The target is a TIGR04255 family protein from Rhodocyclales.

Target sequence: MVRDEGYPKLERQPLTLVLAEFRFARVTFDPSALAMLKERMASRFGEMTEGVAQQVQLGDAGVTIMPAPYVIWRAPESGASVHLEVDRIAYATTMYPRFEGFARDCLAVLEALIETLQPVTLHRVGLRYNDAIIPMPDELLEQYVEAPLLPFSPLAAGSGAVVRHLSETVVQTTAGALVVRALAGMHGLGMMPDLLGQFGLPLRVDVPPDRPVAVLDFDHYWEVAEAEGVAFDVDTASDRLTRLHEPAREAFWKVTKEFARTQRWN

Starting minibinder: MAEQVLVIKITTAKGEYPPTIFHLPDSGYALDPDEPEEVSQMKVIKRLTKFYREYFRERGELSGGVTLKFYFWPLPR

Predicted structure:
């Protein structure tokens, strides 16, 4: 658990989504075990949707298409959602209660998973923060975010606007890999595109499509090859998740500017 | 006919690629309302699979295996 972070709380923080992802060696959705998990989840998550994604394996010899079942639970009143597949589970919220509360709620979901579907091997843990940077109409993105994450504006001079700029920086940390992305431009998005629709949670901000905005994405994860995974238990998952938190938060403070933090988000 | 987004998660031997998103009504992959949704979606999957197989073959990444996961989700807004 992280207790004293040294960073003040932002009362109007730009955070649109926080999620933790745990990847494990594939389990079978045993009907009895899945039913037990569904019963446990129902006390906290009032909505449930089941679906089937399609997984395609490509190789030199050919193509295999197979179903990939998933379950999504939602608690609209607390802005929380869980996405479960046979080899991963993700806990997400649009109403972040700071890390300690987030981690506690996330680990309760993991405990339910472990006690029912009994995944054995954990090989990836991720913690991901998405922020929507929406300047007021008379402001510029440069007042909110450090310039290296923003477009080279002369490319649009005299002809139009930057509609899409993506920067990506990958940092090796003691806890894993920290990927910092900024998606800037006139794109109308409040979170990274791969997160749209996944959790069924409404975006809590209105994003103007007609002026520059940015999505900041801080994705910090530990990962090993599946064969090198560790035993999947709550204490191990908790320790990994906790180690991921501080560097991601530090990155947010390093890439955002004091104007935004003191004048808009405080 | 409902607006959908297609999310494709791509994993190769080198790791995960950046996300790929199609806003289906505004893409060349709009679903056909005159057939079952599942059938129309599978046609899209097969077209994109053909594209990605060639794409990764040209990059020399096909022999290490490529996994694509296709999610069709309602557009949140």
């Amino acid at each position: 658990m992280v207790r004293d972070e040294g960073y003040p709380k932002l009362e109007r923080q730009p955070l649109t989504l926080v999620l933790a992802e745990f990847r494990f060696a594939r389990v079978t959705f045993d009907p009895s075990a899945l039913a037990m998990l569904k019963e446990r989840m129902a006390s906290r998550f009032g909505e449930m949707t089941e679906g089937v994604a399609q997984q395609v394996q490509l190789g030199d010899a050919g193509v295999t298409i197979m179903p990939a079942p998933y379950v999504i639970w939602r608690a609209p009143e607390s802005g929380a959602s869980v996405h479960l597949e046979v080899d991963r589970i993700a806990y997400a919220t649009t109403m972040y209660p700071r890390f300690e509360g987030f981690a506690r709620d996330c680990l309760a979901v993991l405990e339910a998973l472990i006690e029912t579907l009994q995944p054995v091997t954990l090989h990836r843990v991720g913690l991901r923060y998405n922020d929507a940077i929406i300047p007021m109409p008379d402001e510029l993105l440069e007042q909110y975010v450090e310039a290296p994450l923003l477009p080279f504006s002369p490319l649009a001079a005299g002809s139009g606007a930057v509609v899409r700029h993506l920067s990506e920086t990958v940092v090796q940390t003691t806890a894993g890999a920290l990927v910092v992305r900024a998606l800037a431009g006139m794109h109308g998005l409040g979170m990274m595109p791969d997160l749209l629709g996944q959790f069924g949670l409404p975006l809590r901000v209105d994003v103007p499509p007609d002026r520059p905005v940015a999505v900041l994405d801080f994705d910090h994860y530990w990962e090993v090859a599946e064969a090198e995974g560790v035993a999947f238990d709550v204490d191990t998952a908790s320790d990994r998740l906790t180690r991921l938190h501080e560097p991601a938060r530090e990155a947010f403070w390093k890439v955002t500017k004091e104007f935004a933090r003191t004048q808009r988000w405080n | 006919m409902a607006e959908q987004v297609l999310v494709i998660k791509i994993t190769t031997a080198k790791g995960e690629y950046p996300p790929t998103i199609f806003h289906l009504p505004d893409s060349g992959y709009a679903l056909d309302p005159d057939e079952p949704e599942e059938v129309s979606q599978m046609k899209v999957i097969k077209r994109l699979t053909k594209f990605y197989r060639e794409y990764f073959r040209e990059r020399g990444e096909l022999s290490g295996g490529v996994t694509l996961k296709f999610y069709f989700w309602p557009l949140p807004r």

Every structure and every effect on binding described here comes from computation, not experiment.

We begin with F56->M/L68->Q. Binder F56, in the helix, has no steady contact, while L68, in the fourth strand, pairs backbones with target V56 and packs against target V56 and L58. The predicted effect on binding is strongly negative. Q68 keeps the pairing but no longer packs on target V56. A polar amide probably suits this greasy patch poorly, though M56 may also disturb the binder's fold.

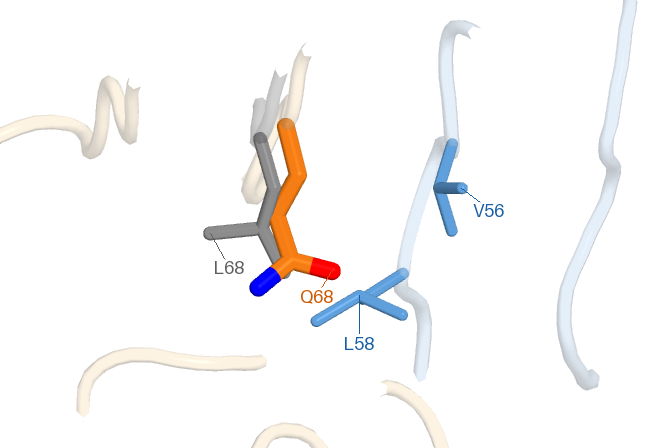
L68->Q beside target V56 and L58, with the old side chain gray, the new one orange and target residues blue. Only one of the repeated predictions is pictured each time, with dashes for its possible hydrogen bonds; the text counts only contacts that most of the models share.

Next is R53->A/T67->S. In the binder's helix, R53 hydrogen-bonds to the backbone of target G59 and D60; strand residue T67 packs on target Q55 and hydrogen-bonds to Q57. This binder is predicted to be comparable to the template, our best design so far, which we keep. A53 now touches target L58, and S67 hydrogen-bonds to target Q55. The original bonds seem replaceable.

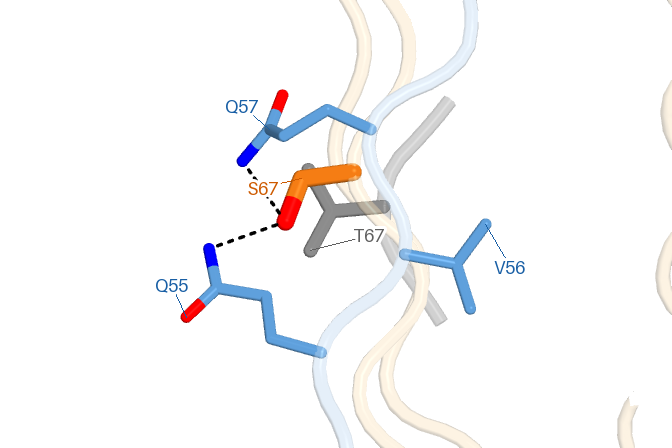
T67->S with target Q55, V56 and Q57.

Now consider E16->F/V66->A/Y71->F. Binder E16, in the second strand, forms salt bridges with target R23 and R124. V66 pairs with and packs on target L58, and Y71 rests on target A53 and E85, hydrogen-bonding to the latter. This variant underperforms the template in predicted binding. F16 lies against target R181, A66 keeps its contacts, and F71 lacks the hydroxyl that reached target E85. The lost polar interactions are plausible causes.

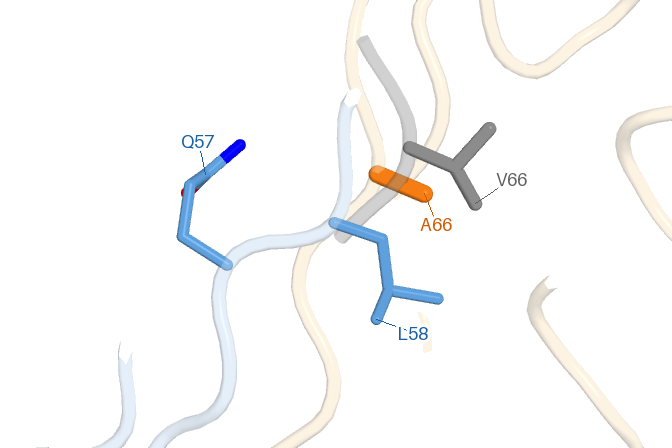
V66->A with target Q57 and L58.

E16->Y/Y71->N changes the same arginine-binding glutamate and the tyrosine over target E85. As far as predicted binding goes, the pair is detrimental. Y16 hydrogen-bonds to target R181, and N71 only grazes target A53. A neutral hydrogen bond and a small amide apparently cannot replace the salt bridges and the ring.

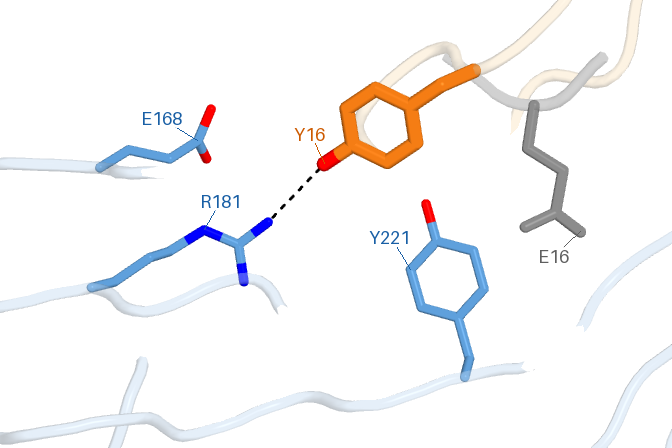
E16->Y with target E168, R181 and Y221, the old binder overlaid on the new pose.

In P18->S/W73->Y/P76->R, binder loop residue P18 has no steady contact, W73 in the fourth strand packs on target G197 and Q198, and P76 in the tail brushes target L196 and G197. Binding-wise, the variant is predicted to be improved, and it becomes the template. Y73 keeps the tryptophan's contacts, adds target Y70, I72 and H83, and hydrogen-bonds to that histidine. S18 grazes target R181, while R76 packs on target G200 despite the like charge of target R74 nearby. A slimmer ring with a well-placed hydroxyl is an attractive explanation, but the three mutations arrive together.

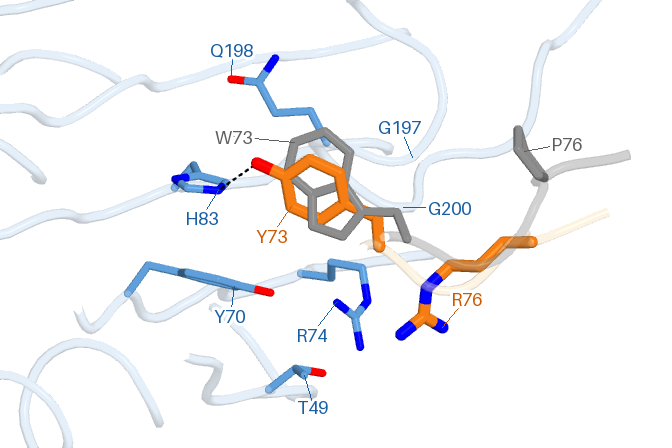
W73->Y/P76->R with target residues including Y70, R74, H83, G197, Q198 and G200.

A2->S/S63->P alters two binder loop positions: A2 has no steady contact, and S63 skims target D60. The computed effect on binding is neutral, so the template stays. S2 remains uninvolved, and P63 packs on target D60 without evident benefit.

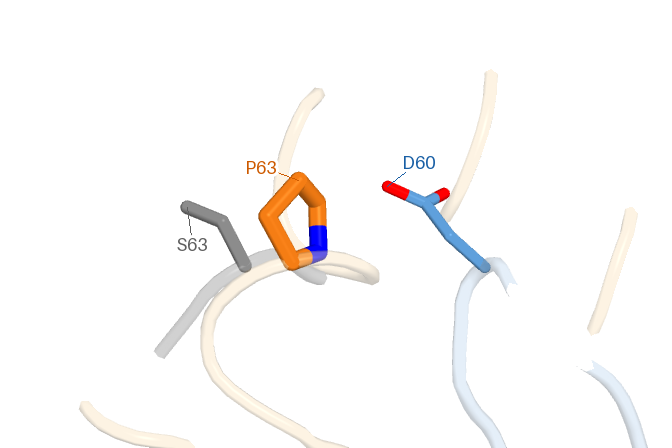
S63->P beside target D60.

We turn to T49->I/Y52->V/F70->K. From the binder's helix, T49 packs on target V56 and V63, and Y52 grazes target L58. F70 pairs backbones with target Q54 and packs on target V56. This binder is expected to be far weaker than the template. No reliable pose emerges, so we cannot read new contacts. A lysine against a hydrophobic patch, together with the loss of two aromatic rings, could plausibly upset both interface and fold.

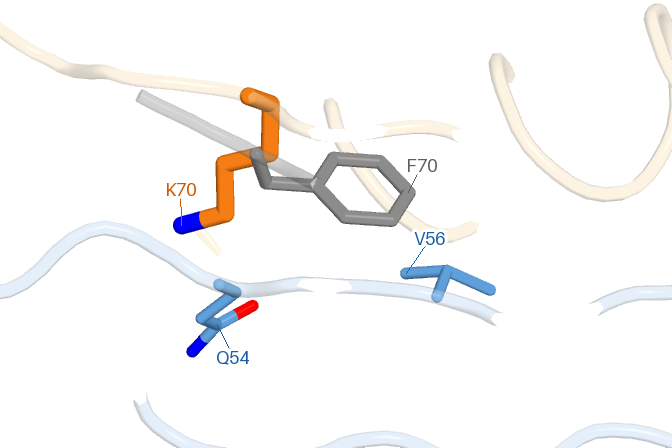
F70->K with target Q54 and V56.

With E16->Q/P19->W/K69->H, we change the binder's glutamate again, along with a loop proline on target D194 and a strand lysine that packs on target Q55 and forms salt bridges with E85 and D87. Modelled binding falls below the template's. Q16 has no steady contact, W19 stays on target D194, and H69 packs on and hydrogen-bonds to target Q55. Both sets of salt bridges are gone, and either loss might matter.

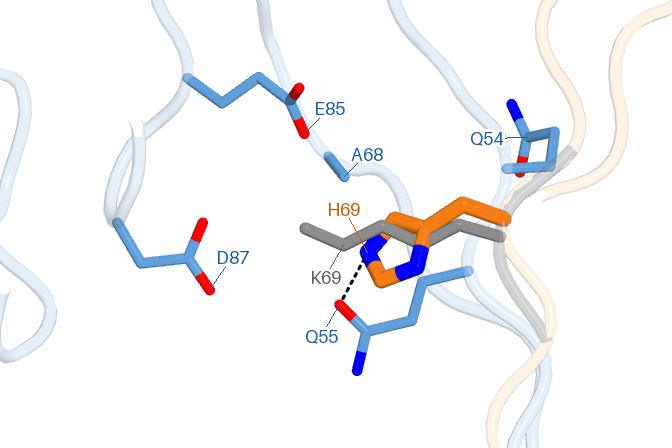
K69->H with target residues including Q55, E85 and D87.

I21->L/K69->L/R76->E replaces that same lysine, the binder's third-strand I21 on target P193 and D194, and its R76 on target G200. For predicted binding, the combination is neutral, and we keep the template. L21 makes a backbone hydrogen bond to target R164, L69 retains only target Q55, and E76 still touches target G200. Binder E16 keeps target R23 but trades R124 for R88. The lysine's salt bridges therefore look dispensable, although relieving the repulsion with target R74 may offset their loss.

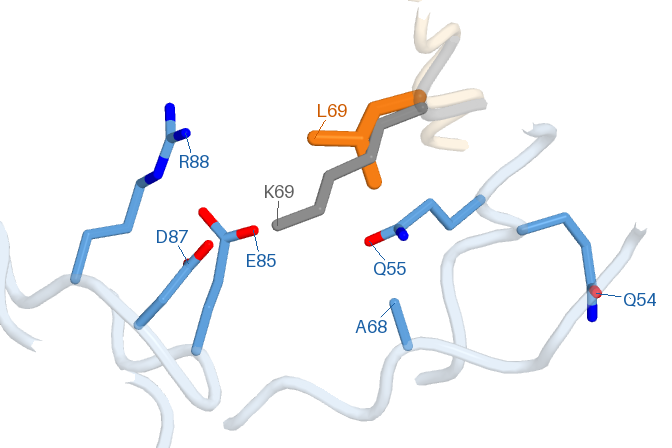
K69->L with target residues including Q55, E85, D87 and R88.

Then comes S18->D/I45->F/R76->K. Binder S18 grazes target R181, helix residue I45 packs on target Q54, and R76 sits on target G200. In the prediction, binding is severely impaired. D18 still only grazes the target, and K76 has no steady contact. F45 spreads over target Q54, V56 and I65, while binder F70 shifts from target V56 to Q54. The larger ring may crowd the paired strands, but we cannot separate that from the other changes.

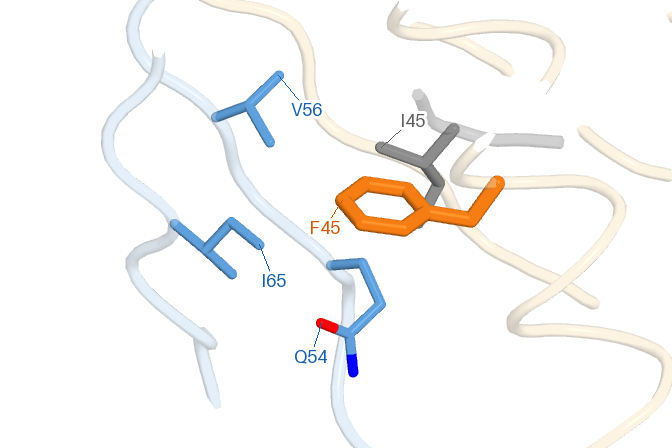
I45->F with target Q54, V56 and I65.

L62->K/R76->Y swaps the tail arginine and a binder loop leucine that packs on target L58 and G59. The predicted effect on binding is negative. Y76 stays on target G200, but K62 makes no steady contact, and binder L68 loses target L58 too. Reduced hydrophobic cover of that target leucine is a likely contributor.

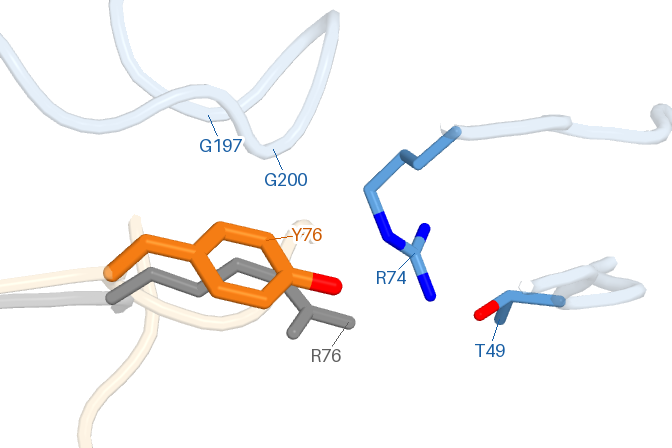
R76->Y with target residues including R74, G197 and G200.

In H23->L/S63->P, the binder's third-strand H23 has no steady contact, and S63 skims target D60. This binder is predicted to be stronger than the template and takes its place. L23 has no steady contact either, and P63 only skims target D60. Around target P193 and D194, binder V7, S18 and T20 take over from P19 and I21. Since S63->P was neutral alongside A2->S, L23 may be helping indirectly through the binder's own packing, though the contacts do not establish this.

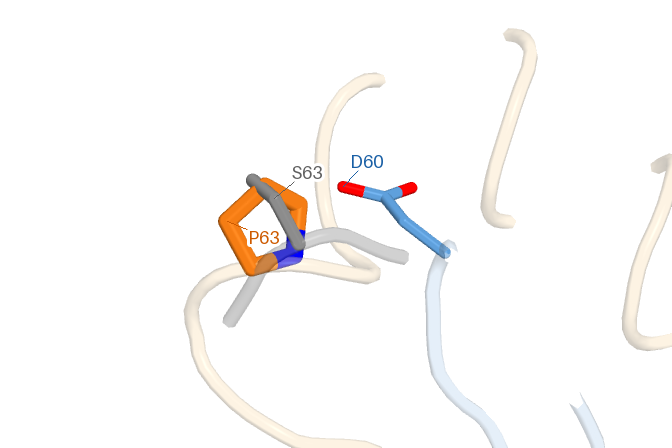
S63->P next to target D60.

Q4->Y/V44->I changes positions in the binder's first strand and helix, neither in steady contact with the target. Predicted binding parallels that of the template, which stays. Neither new residue engages the target. Binder I21 returns to target P193 and D194 as V7, S18 and T20 lose contacts there, suggesting that this edge tolerates either arrangement.

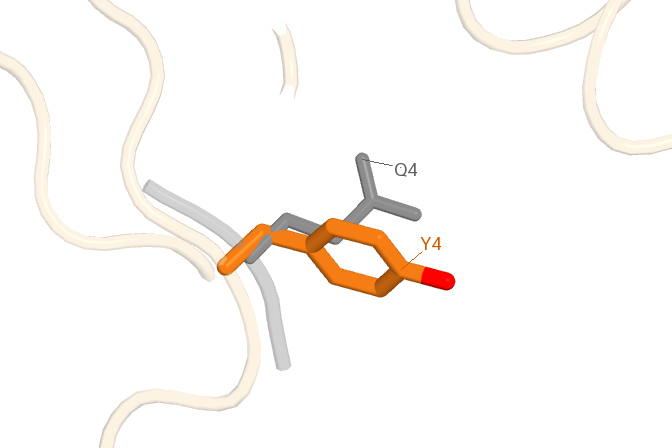
Q4->Y, with no target residue near enough to draw.

For R53->K/G64->Q, binder R53 now packs on target L58 and G62 besides bonding to the G59 and D60 backbone, while loop residue G64 has no steady contact. As far as computed binding goes, the pair is neutral and is not carried forward. K53 packs on target L58 and V63 without those hydrogen bonds, and Q64 stays uninvolved. As with alanine here, nonpolar contact seems sufficient.

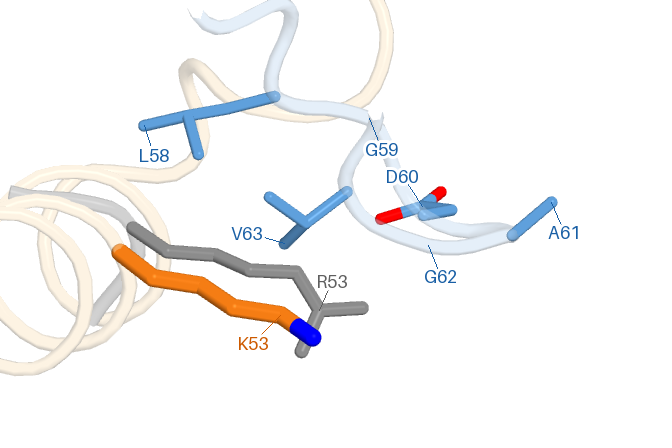
R53->K with target L58, G59, D60, A61, G62 and V63.

E16->K/R76->L changes binder R76, on target G200, and E16, which bridges target R23 and R124 near the acidic E223. Binding-wise, the variant is predicted to be impaired. L76 keeps target G200, while K16 lies against target R23, positive beside positive. Charge reversal is the likely cost: every design replacing E16 fares worse, although none changes it alone.

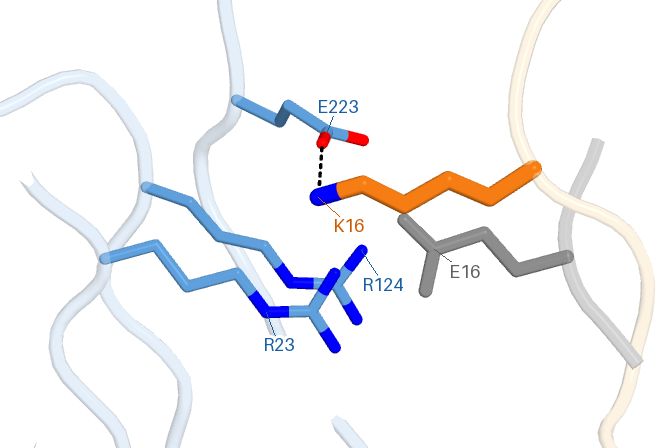
E16->K with target R23, R124 and E223.

The best design overall carries P18->S/H23->L/S63->P/W73->Y/P76->R. It has a confidently modelled interface and far better predicted binding than the start.

Its sequence: MAEQVLVIKITTAKGEYSPTIFLLPDSGYALDPDEPEEVSQMKVIKRLTKFYREYFRERGELPGGVTLKFYFYPLRR

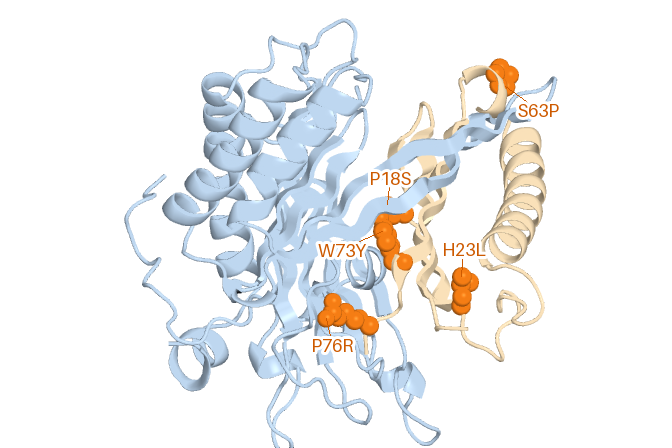
The final complex, target pale blue and binder pale orange, with side chains that differ from the start as orange spheres.

So what does this target want? The predictions favor a binder strand, residues 66 to 70, paired with target Q54 to L58, with hydrophobic L62, L68 and F70 covering target V56 and L58. They favor an acid at binder position 16 facing target R23 and R124, and tyrosines at 71 and 73 to pack and hydrogen-bond against target E85 and H83, respectively. Leucine at binder 23 is worth keeping, while binder positions 53, 67 and 69 appear more permissive and the preference at 76 is unresolved. With the caveat that mutations always come in groups, the predictions argue against removing the charge at 16, placing polar or charged side chains on the hydrophobic patch, and putting a bulky ring at binder position 45.